A minibinder against adenylate kinase

The target was adenylate kinase from the Parcubacteria group.

Target sequence: MDTKIYVAGKICSGKSTLAKKIAEHTGYPLISFGGILKDHLVRSDIPVTRESLQRIGQELIDQLGYDGFLRWSIEHSPQIQWNGPLIVDGLRHGTIYIRLVGLFPRGVLVYCVCDLGTQLARLMTRDQLDENDARETLSHETEQYVSELEASANLFFRPGDLADDFLAQLDALIKQQQ

Starting binder sequence: QLTKKQRFKKYKKLFLKYSKKNRKKFDKYLDKLKYYKKKGNKKKYKKYRDKYDKLMAEFDEFVKKQ

Predicted complex (target, then binder):
Amino acid sequence: MDTKIYVAGKICSGKSTLAKKIAEHTGYPLISFGGILKDHLVRSDIPVTRESLQRIGQELIDQLGYDGFLRWSIEHSPQIQWNGPLIVDGLRHGTIYIRLVGLFPRGVLVYCVCDLGTQLARLMTRDQLDENDARETLSHETEQYVSELEASANLFFRPGDLADDFLAQLDALIKQQQ
Amino acid sequence: QLTKKQRFKKYKKLFLKYSKKNRKKFDKYLDKLKYYKKKGNKKKYKKYRDKYDKLMAEFDEFVKKQ
């Protein structure tokens, strides 16, 4: 079993909660790019904040390019068998997804759908933002990074979906990869 | 004129083709990178980093030929 499960969605869509539920269901290990960056900041004695995570992520991409950033991320996750079954959360860039699918050909992309109002409310609470700042944050991410992943999704988790029905569909798609 | 989504799908197809053609090399270089990074062998690490980066850069040439 070497199937990857990629979990994507807009900020505050509930995608990380879904990724954890998939991990509980499949028994697959779960990694996120944010987690790899967080561990790097901790090892470097840099305080972990939303700003420092965004800064280091962007600096790595600026310096290394997308291909170098992926290489760096794989190297900085030594406990992960990237050639085995794995749930990958924190995908923000379509280019990274394309590289992963090419490097590890068996995969299912899941996209977590959430309505705008719910996303705004969650983001305002999480980041202590007013509505204008939250809308600006969400608009930037929507335009640049996530729409390509939505277009590539094999399976969607939508508001009102039953988890058991979704997980059964996911199991069927994983089996098709075998 | 292609949309962003259409360009993304086209680019995805091209990289899947390129990676299938070069699967053994990509698998080897990633394994060696992880191995020599863990061992602290800077010379061997740089060797396989350069090979990996070159193989990725050659994708642009592959796209031009398609």

All structures and effects on binding described here were computed rather than measured, and they may be mistaken.

The first candidate carried Phe15Tyr in the binder's first helix, and its predicted binding was much weaker than that of the starting design. Phe15 had rested against target Ile98, Arg99 and Gly102, whereas the tyrosine variant could not be placed on the target with confidence. Tyrosine adds a hydroxyl that needs both room and a hydrogen-bonding partner, and this patch may have accommodated it poorly.

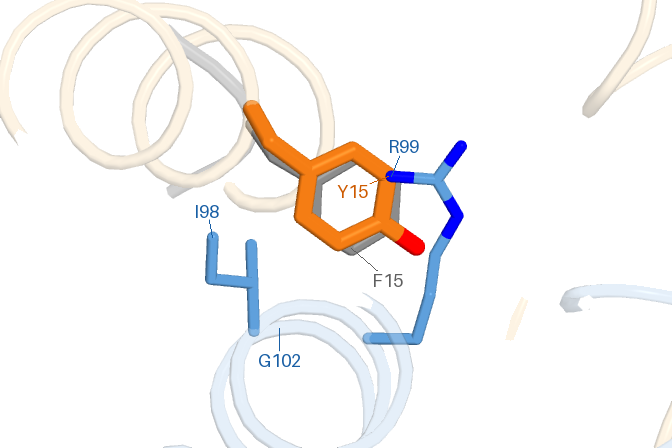
Phe15Tyr is shown with the old side chain in gray, the new one in orange, and target Ile98, Arg99 and Gly102 in blue. Each close-up shows one of several predicted models, with close polar atoms joined by dashes; a bond that most other predictions lack is treated as absent in the text.

Arg49Leu, in the second helix, was predicted to destabilize the complex severely. Binder Arg49 had lain against target Arg71, bringing two positive charges close together. Leucine removed that apparent repulsion, yet no reliable binding mode emerged. The long, polar arginine may have offered packing or solvation that outweighed the cost of its charge.

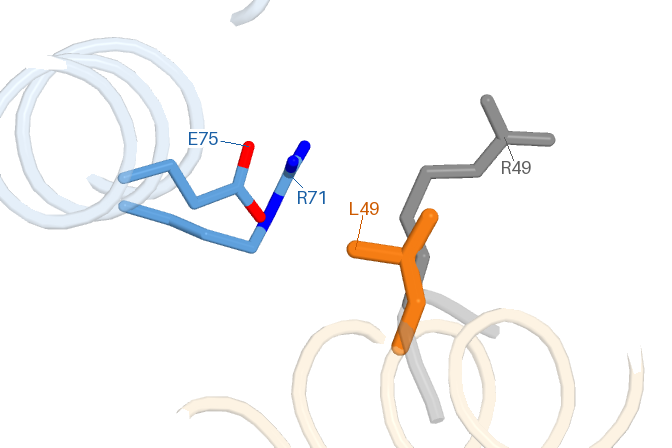
Arg49Leu is shown with target Arg71 and Glu75.

Lys37Ser in the first helix was paired with Tyr52Lys in the second, and predicted affinity fell sharply. Binder Lys37 had only grazed target His76, while Tyr52 had packed against target Arg71. Replacing an aromatic neighbor of arginine with a positive charge was plausibly harmful, but the model of the complex was uncertain and neither mutation was tested alone.

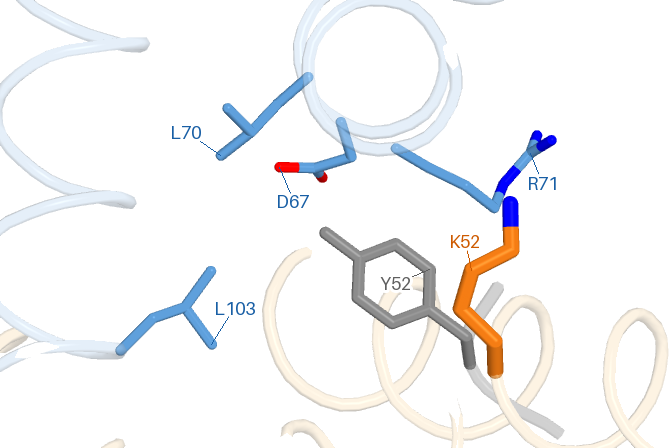
Tyr52Lys is shown with the variant laid onto the earlier design's pose, beside target Asp67, Leu70, Arg71 and Leu103.

With Lys12Arg in the first helix, the candidate was inferior by the score. The lysine had touched both Tyr97 and Ile98 of the target, and arginine kept only the contact with Ile98. Since the charge was unchanged, shape was the likelier cause, with the broad guanidinium group fitting this hydrophobic surface less well.

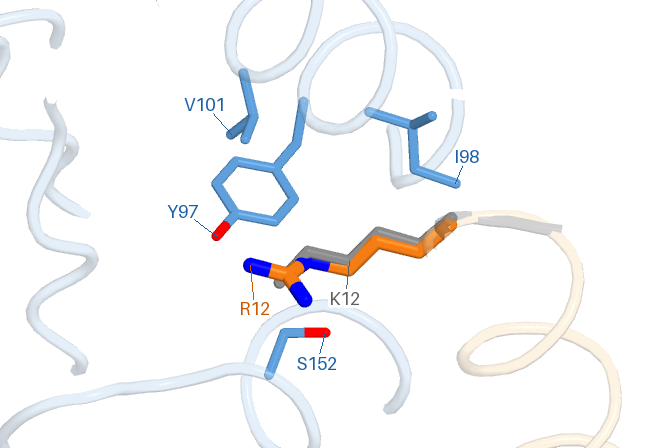
Lys12Arg is shown with target Tyr97, Ile98, Val101 and Ser152.

Leu33Met, farther along the first helix, was predicted to weaken binding. Leu33 had leaned on target Arg71, and the methionine variant yielded no dependable arrangement. Both side chains are hydrophobic, so the difference may have lain in exchanging a compact branch for a flexible chain. The starting design remained the incumbent.

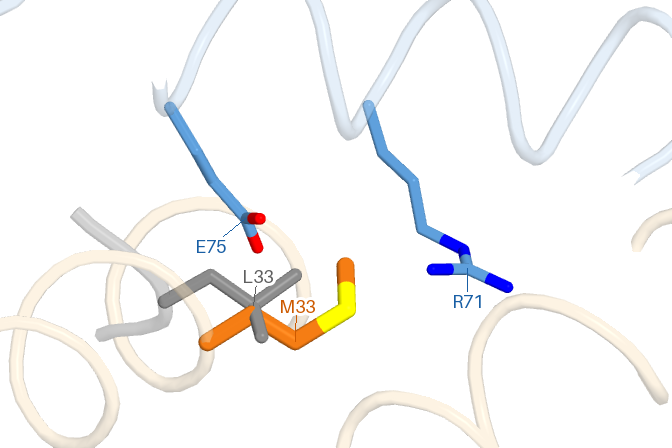
Leu33Met is shown with target Arg71 and Glu75.

The next candidate carried Leu16Lys in the first helix, and predicted affinity rose greatly. Lysine preserved the leucine's contact with target Val101, as its methylene groups can supply packing while its charged tip stays in water. Elsewhere, binder Lys4 gained a contact with target Glu148, and the close approach of charges between binder Arg49 and target Arg71 disappeared. These shifts may have helped, since the local contact alone did not explain the gain. This candidate became the incumbent.

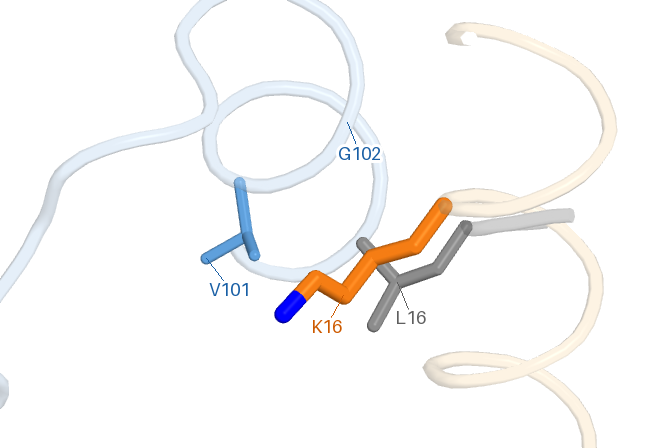
Leu16Lys is shown with target Val101 and Gly102.

Arg23Lys and Phe26Tyr, made together in the first helix of the new incumbent, left predicted binding far weaker. Arg23 had formed a hydrogen bond to the backbone of target Gly102 and touched Pro105 in the adjoining loop, while Phe26 had rested on target Leu103. The variant had no trustworthy placement. Lysine's shorter reach, tyrosine's added polarity, or both could have been responsible.

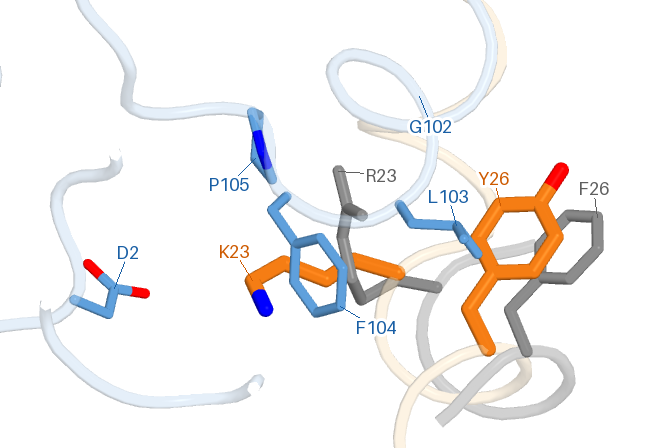
Arg23Lys and Phe26Tyr are shown with target Gly102, Leu103, Phe104 and Pro105.

Phe15Tyr was then tried in the presence of Lys16 and was predicted to weaken binding greatly. The packing of phenylalanine against target Ile98, Arg99 and Gly102 again gave way to an uncertain complex. The improvement at the neighboring position had evidently not made the hydroxyl acceptable.

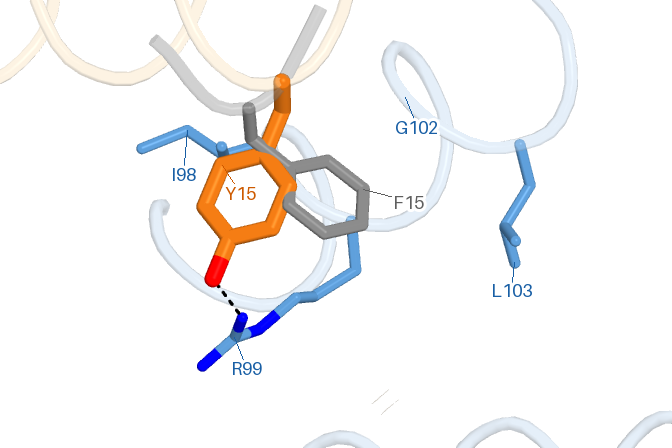
Phe15Tyr is shown with target Ile98, Arg99, Gly102 and Leu103.

Lys34Met, late in the first helix, proved far inferior by the score. Lys34 had touched target Pro78 and donated hydrogen bonds to the backbone of Pro78 and Ile80. Methionine, likewise long and unbranched, cannot donate such bonds and may have supplied nothing in their place. With no credible model of the complex, it remained unclear whether the problem was the lost bonds or methionine's own fit.

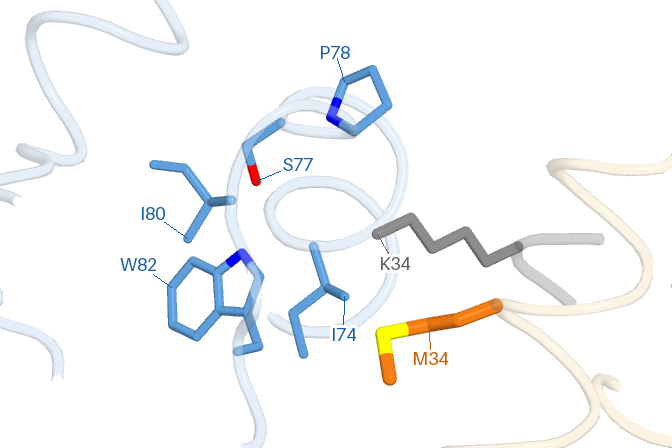
Lys34Met is shown with target Ile74, Ser77, Pro78, Ile80 and Trp82.

Predicted affinity fell steeply with Asp53Ser in the second helix. The aspartate had formed a salt bridge with target Arg71, which a short, neutral serine cannot reproduce, and the variant's position on the target was unresolved. In a binder so rich in positive charge, an acidic partner for this arginine may have been especially valuable.

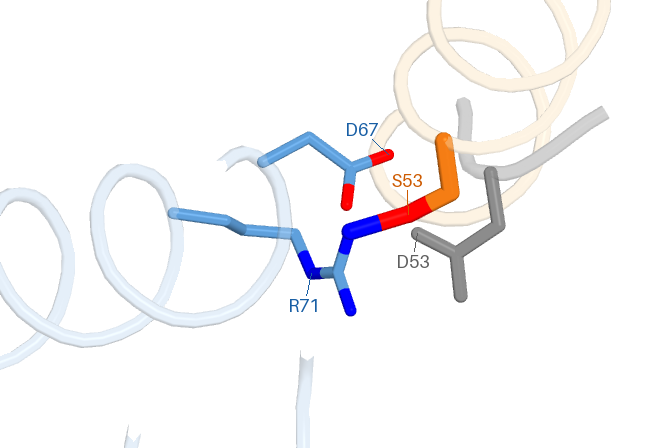
Asp53Ser is shown with target Asp67 and Arg71.

Phe15Ala was predicted to destabilize the complex markedly. Where the ring had covered target Ile98, Arg99 and Gly102, the methyl group only brushed Ile98 and Gly102. Binder Phe8, Tyr11 and Lys12 gained contacts, but binder Arg23 and Leu30 lost their packing against target Pro105 and Leu103, respectively. Together with the tyrosine results, this suggested that position 15 needed a side chain both large and nonpolar.

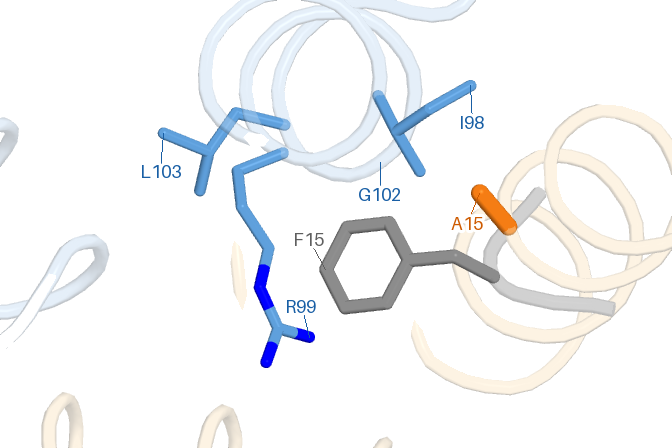
Phe15Ala is shown with target Ile98, Arg99, Gly102 and Leu103.

Lys34Leu was predicted to strengthen binding. Leucine gave up the lysine's hydrogen bonds to target Pro78 and Ile80 and settled against target Ile74 and Glu75. Binder Lys37 and Asp53 gained packing against target Glu75 and Arg71, respectively, although binder Leu30 lost target Leu103, Leu33 lost target Arg71, and the charge of Arg49 again approached Arg71. The hydrogen bonds were thus replaceable. Given methionine's result, leucine's branched shape probably mattered beyond hydrophobicity alone. Leu34 joined Lys16 in the incumbent.

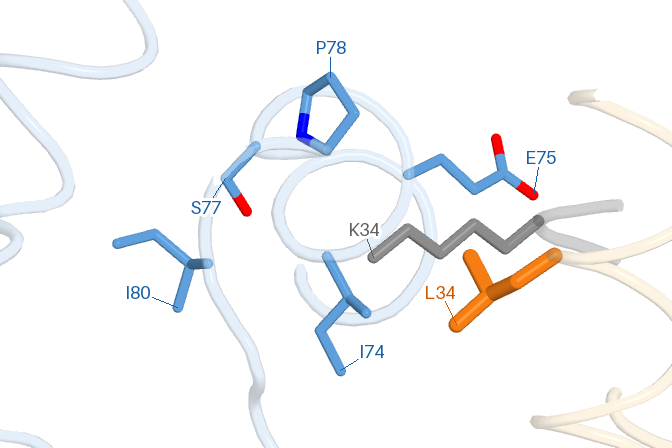
Lys34Leu is shown with target Ile74, Glu75, Pro78 and Ile80.

One helical turn away, Lys37Leu made predicted binding much weaker. Lysine had lain against target Glu75, whereas leucine contacted Ile74. Binder Tyr11 and Lys12 found new hydrogen bonds, but Lys12 left target Val101, and Ser19 lost both its packing and its backbone hydrogen bond with target Gly102. A positive side chain probably suited the acidic neighbor better, and the change may have disturbed the seating of the whole helix.

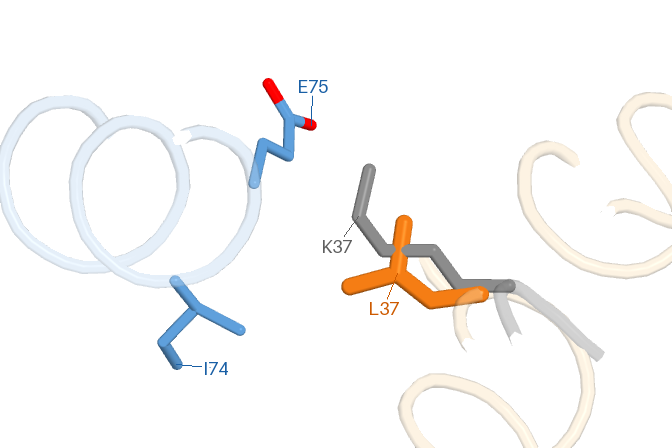
Lys37Leu is shown with the old binder laid onto the new pose, beside target Ile74 and Glu75.

The candidate combining Leu30Asp and Leu34Glu in the first helix was far inferior to the incumbent by the score. Leu30 had made only glancing contact with target Ile74 and Phe104, while Leu34 had packed against Ile74 and Glu75. No convincing complex was obtained. Carboxylates are costly to bury against hydrophobic residues, and Glu34 might also have repelled target Glu75, but the two mutations' effects could not be separated.

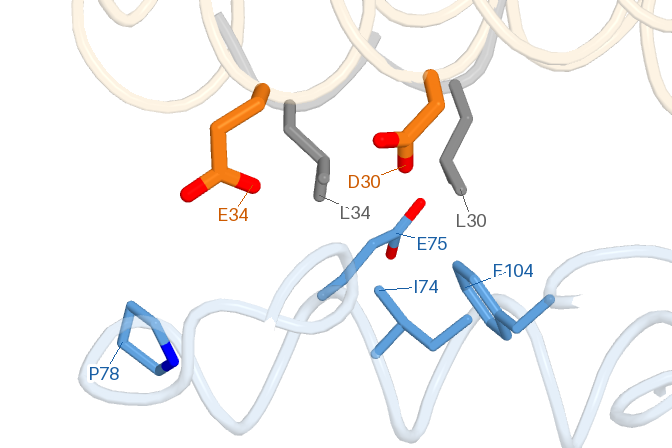
Leu30Asp and Leu34Glu are shown with the variant laid onto the earlier design's pose, beside target Ile74, Glu75, Pro78 and Phe104.

When Phe15Tyr was combined with Ser19Gly, a turn along the same helix, predicted affinity fell a long way. Tyr15 kept contact with target Ile98 and Arg99 and formed a hydrogen bond to Arg99, but no longer packed against Gly102. Gly19 scarcely reached Gly102, to whose backbone the serine had been hydrogen bonded. Other contacts were exchanged, with binder Phe8 gaining target Ser152 and binder Phe59 losing target Arg99. Poorer coverage of Gly102 and glycine's low helix propensity may both have contributed.

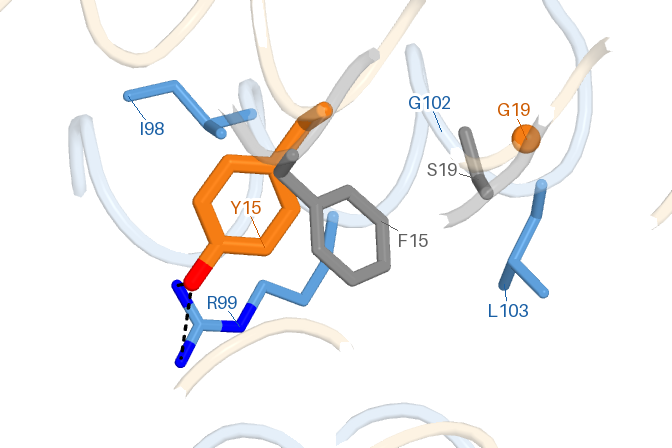
Phe15Tyr and Ser19Gly are shown with target Ile98, Arg99, Gly102 and Leu103.

Tyr11Glu and Lys12Leu were introduced side by side in the first helix, and predicted binding was stronger. In the incumbent, Tyr11 had only skimmed target Ile98; glutamate packed against it and formed a salt bridge with target Arg99. Leu12 retained the lysine's contacts with target Tyr97, Ile98 and Val101, now with a wholly nonpolar side chain. Both changes made chemical sense, though neither could be credited alone. Both were carried forward with Lys16 and Leu34.

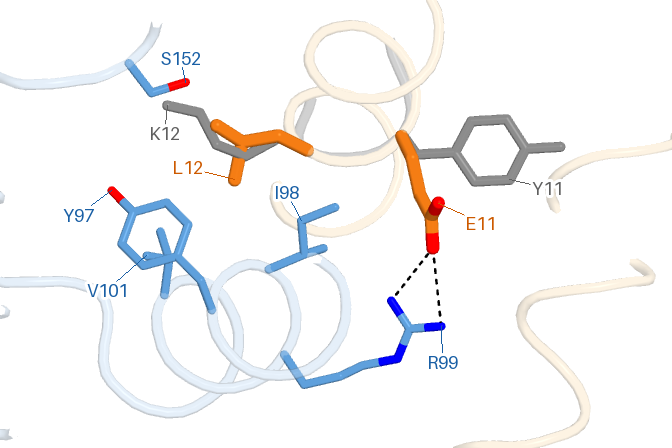
Tyr11Glu and Lys12Leu are shown with target Tyr97, Ile98, Arg99 and Val101.

On this incumbent, Phe15Tyr was predicted to weaken binding substantially. Tyrosine contacted target Ile98, Arg99 and Gly102 just as phenylalanine had, while target Leu103 exchanged binder Met56 for Tyr52 as a partner. These contacts did not account for so large a loss. A penalty for partly burying the hydroxyl would have been consistent with every tyrosine candidate at this position.

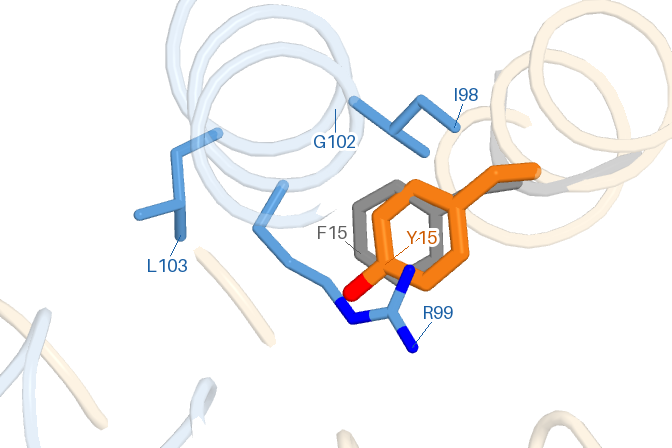
Phe15Tyr is shown with target Ile98, Arg99, Gly102 and Leu103.

Leu12Lys together with Lys37Trp was predicted to destabilize the complex greatly. The restored lysine touched target Tyr97 and Ile98 but missed Val101. Tryptophan left target Glu75 for Leu60, Gln63, Leu64 and Trp72, and the binder shifted on the target. Although binder Asp27 gained a salt bridge with target Arg71, Glu11 lost its bridge to target Arg99, and Phe15 and Lys16 lost target Gly102 and Val101, respectively. The bulky indole may have drawn the binder toward another patch, but its role was not isolated.

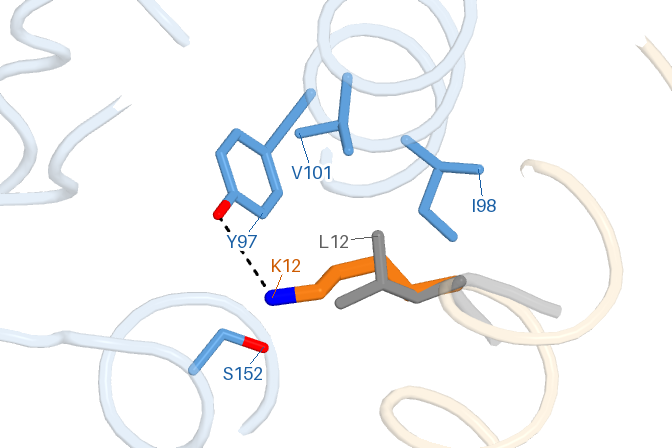
Leu12Lys is shown with target Tyr97, Ile98, Val101 and Ser152.

The best design overall carried Tyr11Glu, Lys12Leu, Leu16Lys and Lys34Leu. Its predicted binding was far stronger than that of the starting design, and its interface was modelled with confidence.

Final binder sequence: QLTKKQRFKKELKLFKKYSKKNRKKFDKYLDKLLYYKKKGNKKKYKKYRDKYDKLMAEFDEFVKKQ

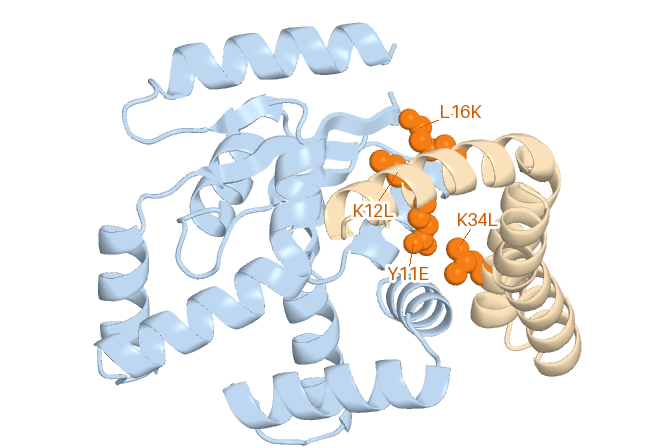
The whole final complex is shown with the target in pale blue, the binder in pale orange, and the side chains that differ from the start as orange spheres.

The predictions favored a binder whose first helix covered the target from Gly94 to Pro105 with mostly nonpolar side chains, including Phe8, Leu12, Phe15, Phe26 and Leu30. The evidence was clearest at position 15, where phenylalanine was preferred to both tyrosine and alanine. Around this core, the favored binder residues were an acidic Glu11 opposite target Arg99, a long Lys16 over target Val101, and the hydrogen-bond donors Ser19 and Arg23 at the backbone of target Gly102. Of these four positions, only 16 was tested alone.

At the second patch, formed by target Arg71, Ile74 and Glu75, the predictions favored leucine over methionine at binder positions 33 and 34, lysine at 37, and an acidic Asp53 against Arg71, accompanied by Arg49 and Tyr52. They disfavored removing that salt bridge or replacing Arg49 or Lys37 with leucine. Paired mutations that put acids at positions 30 and 34, glycine at 19, lysine at 52 or tryptophan at 37 also fared poorly. On both patches, side-chain shape appeared to matter alongside chemical class, and new contacts offered little predicted benefit when the packing around target Gly102 was lost.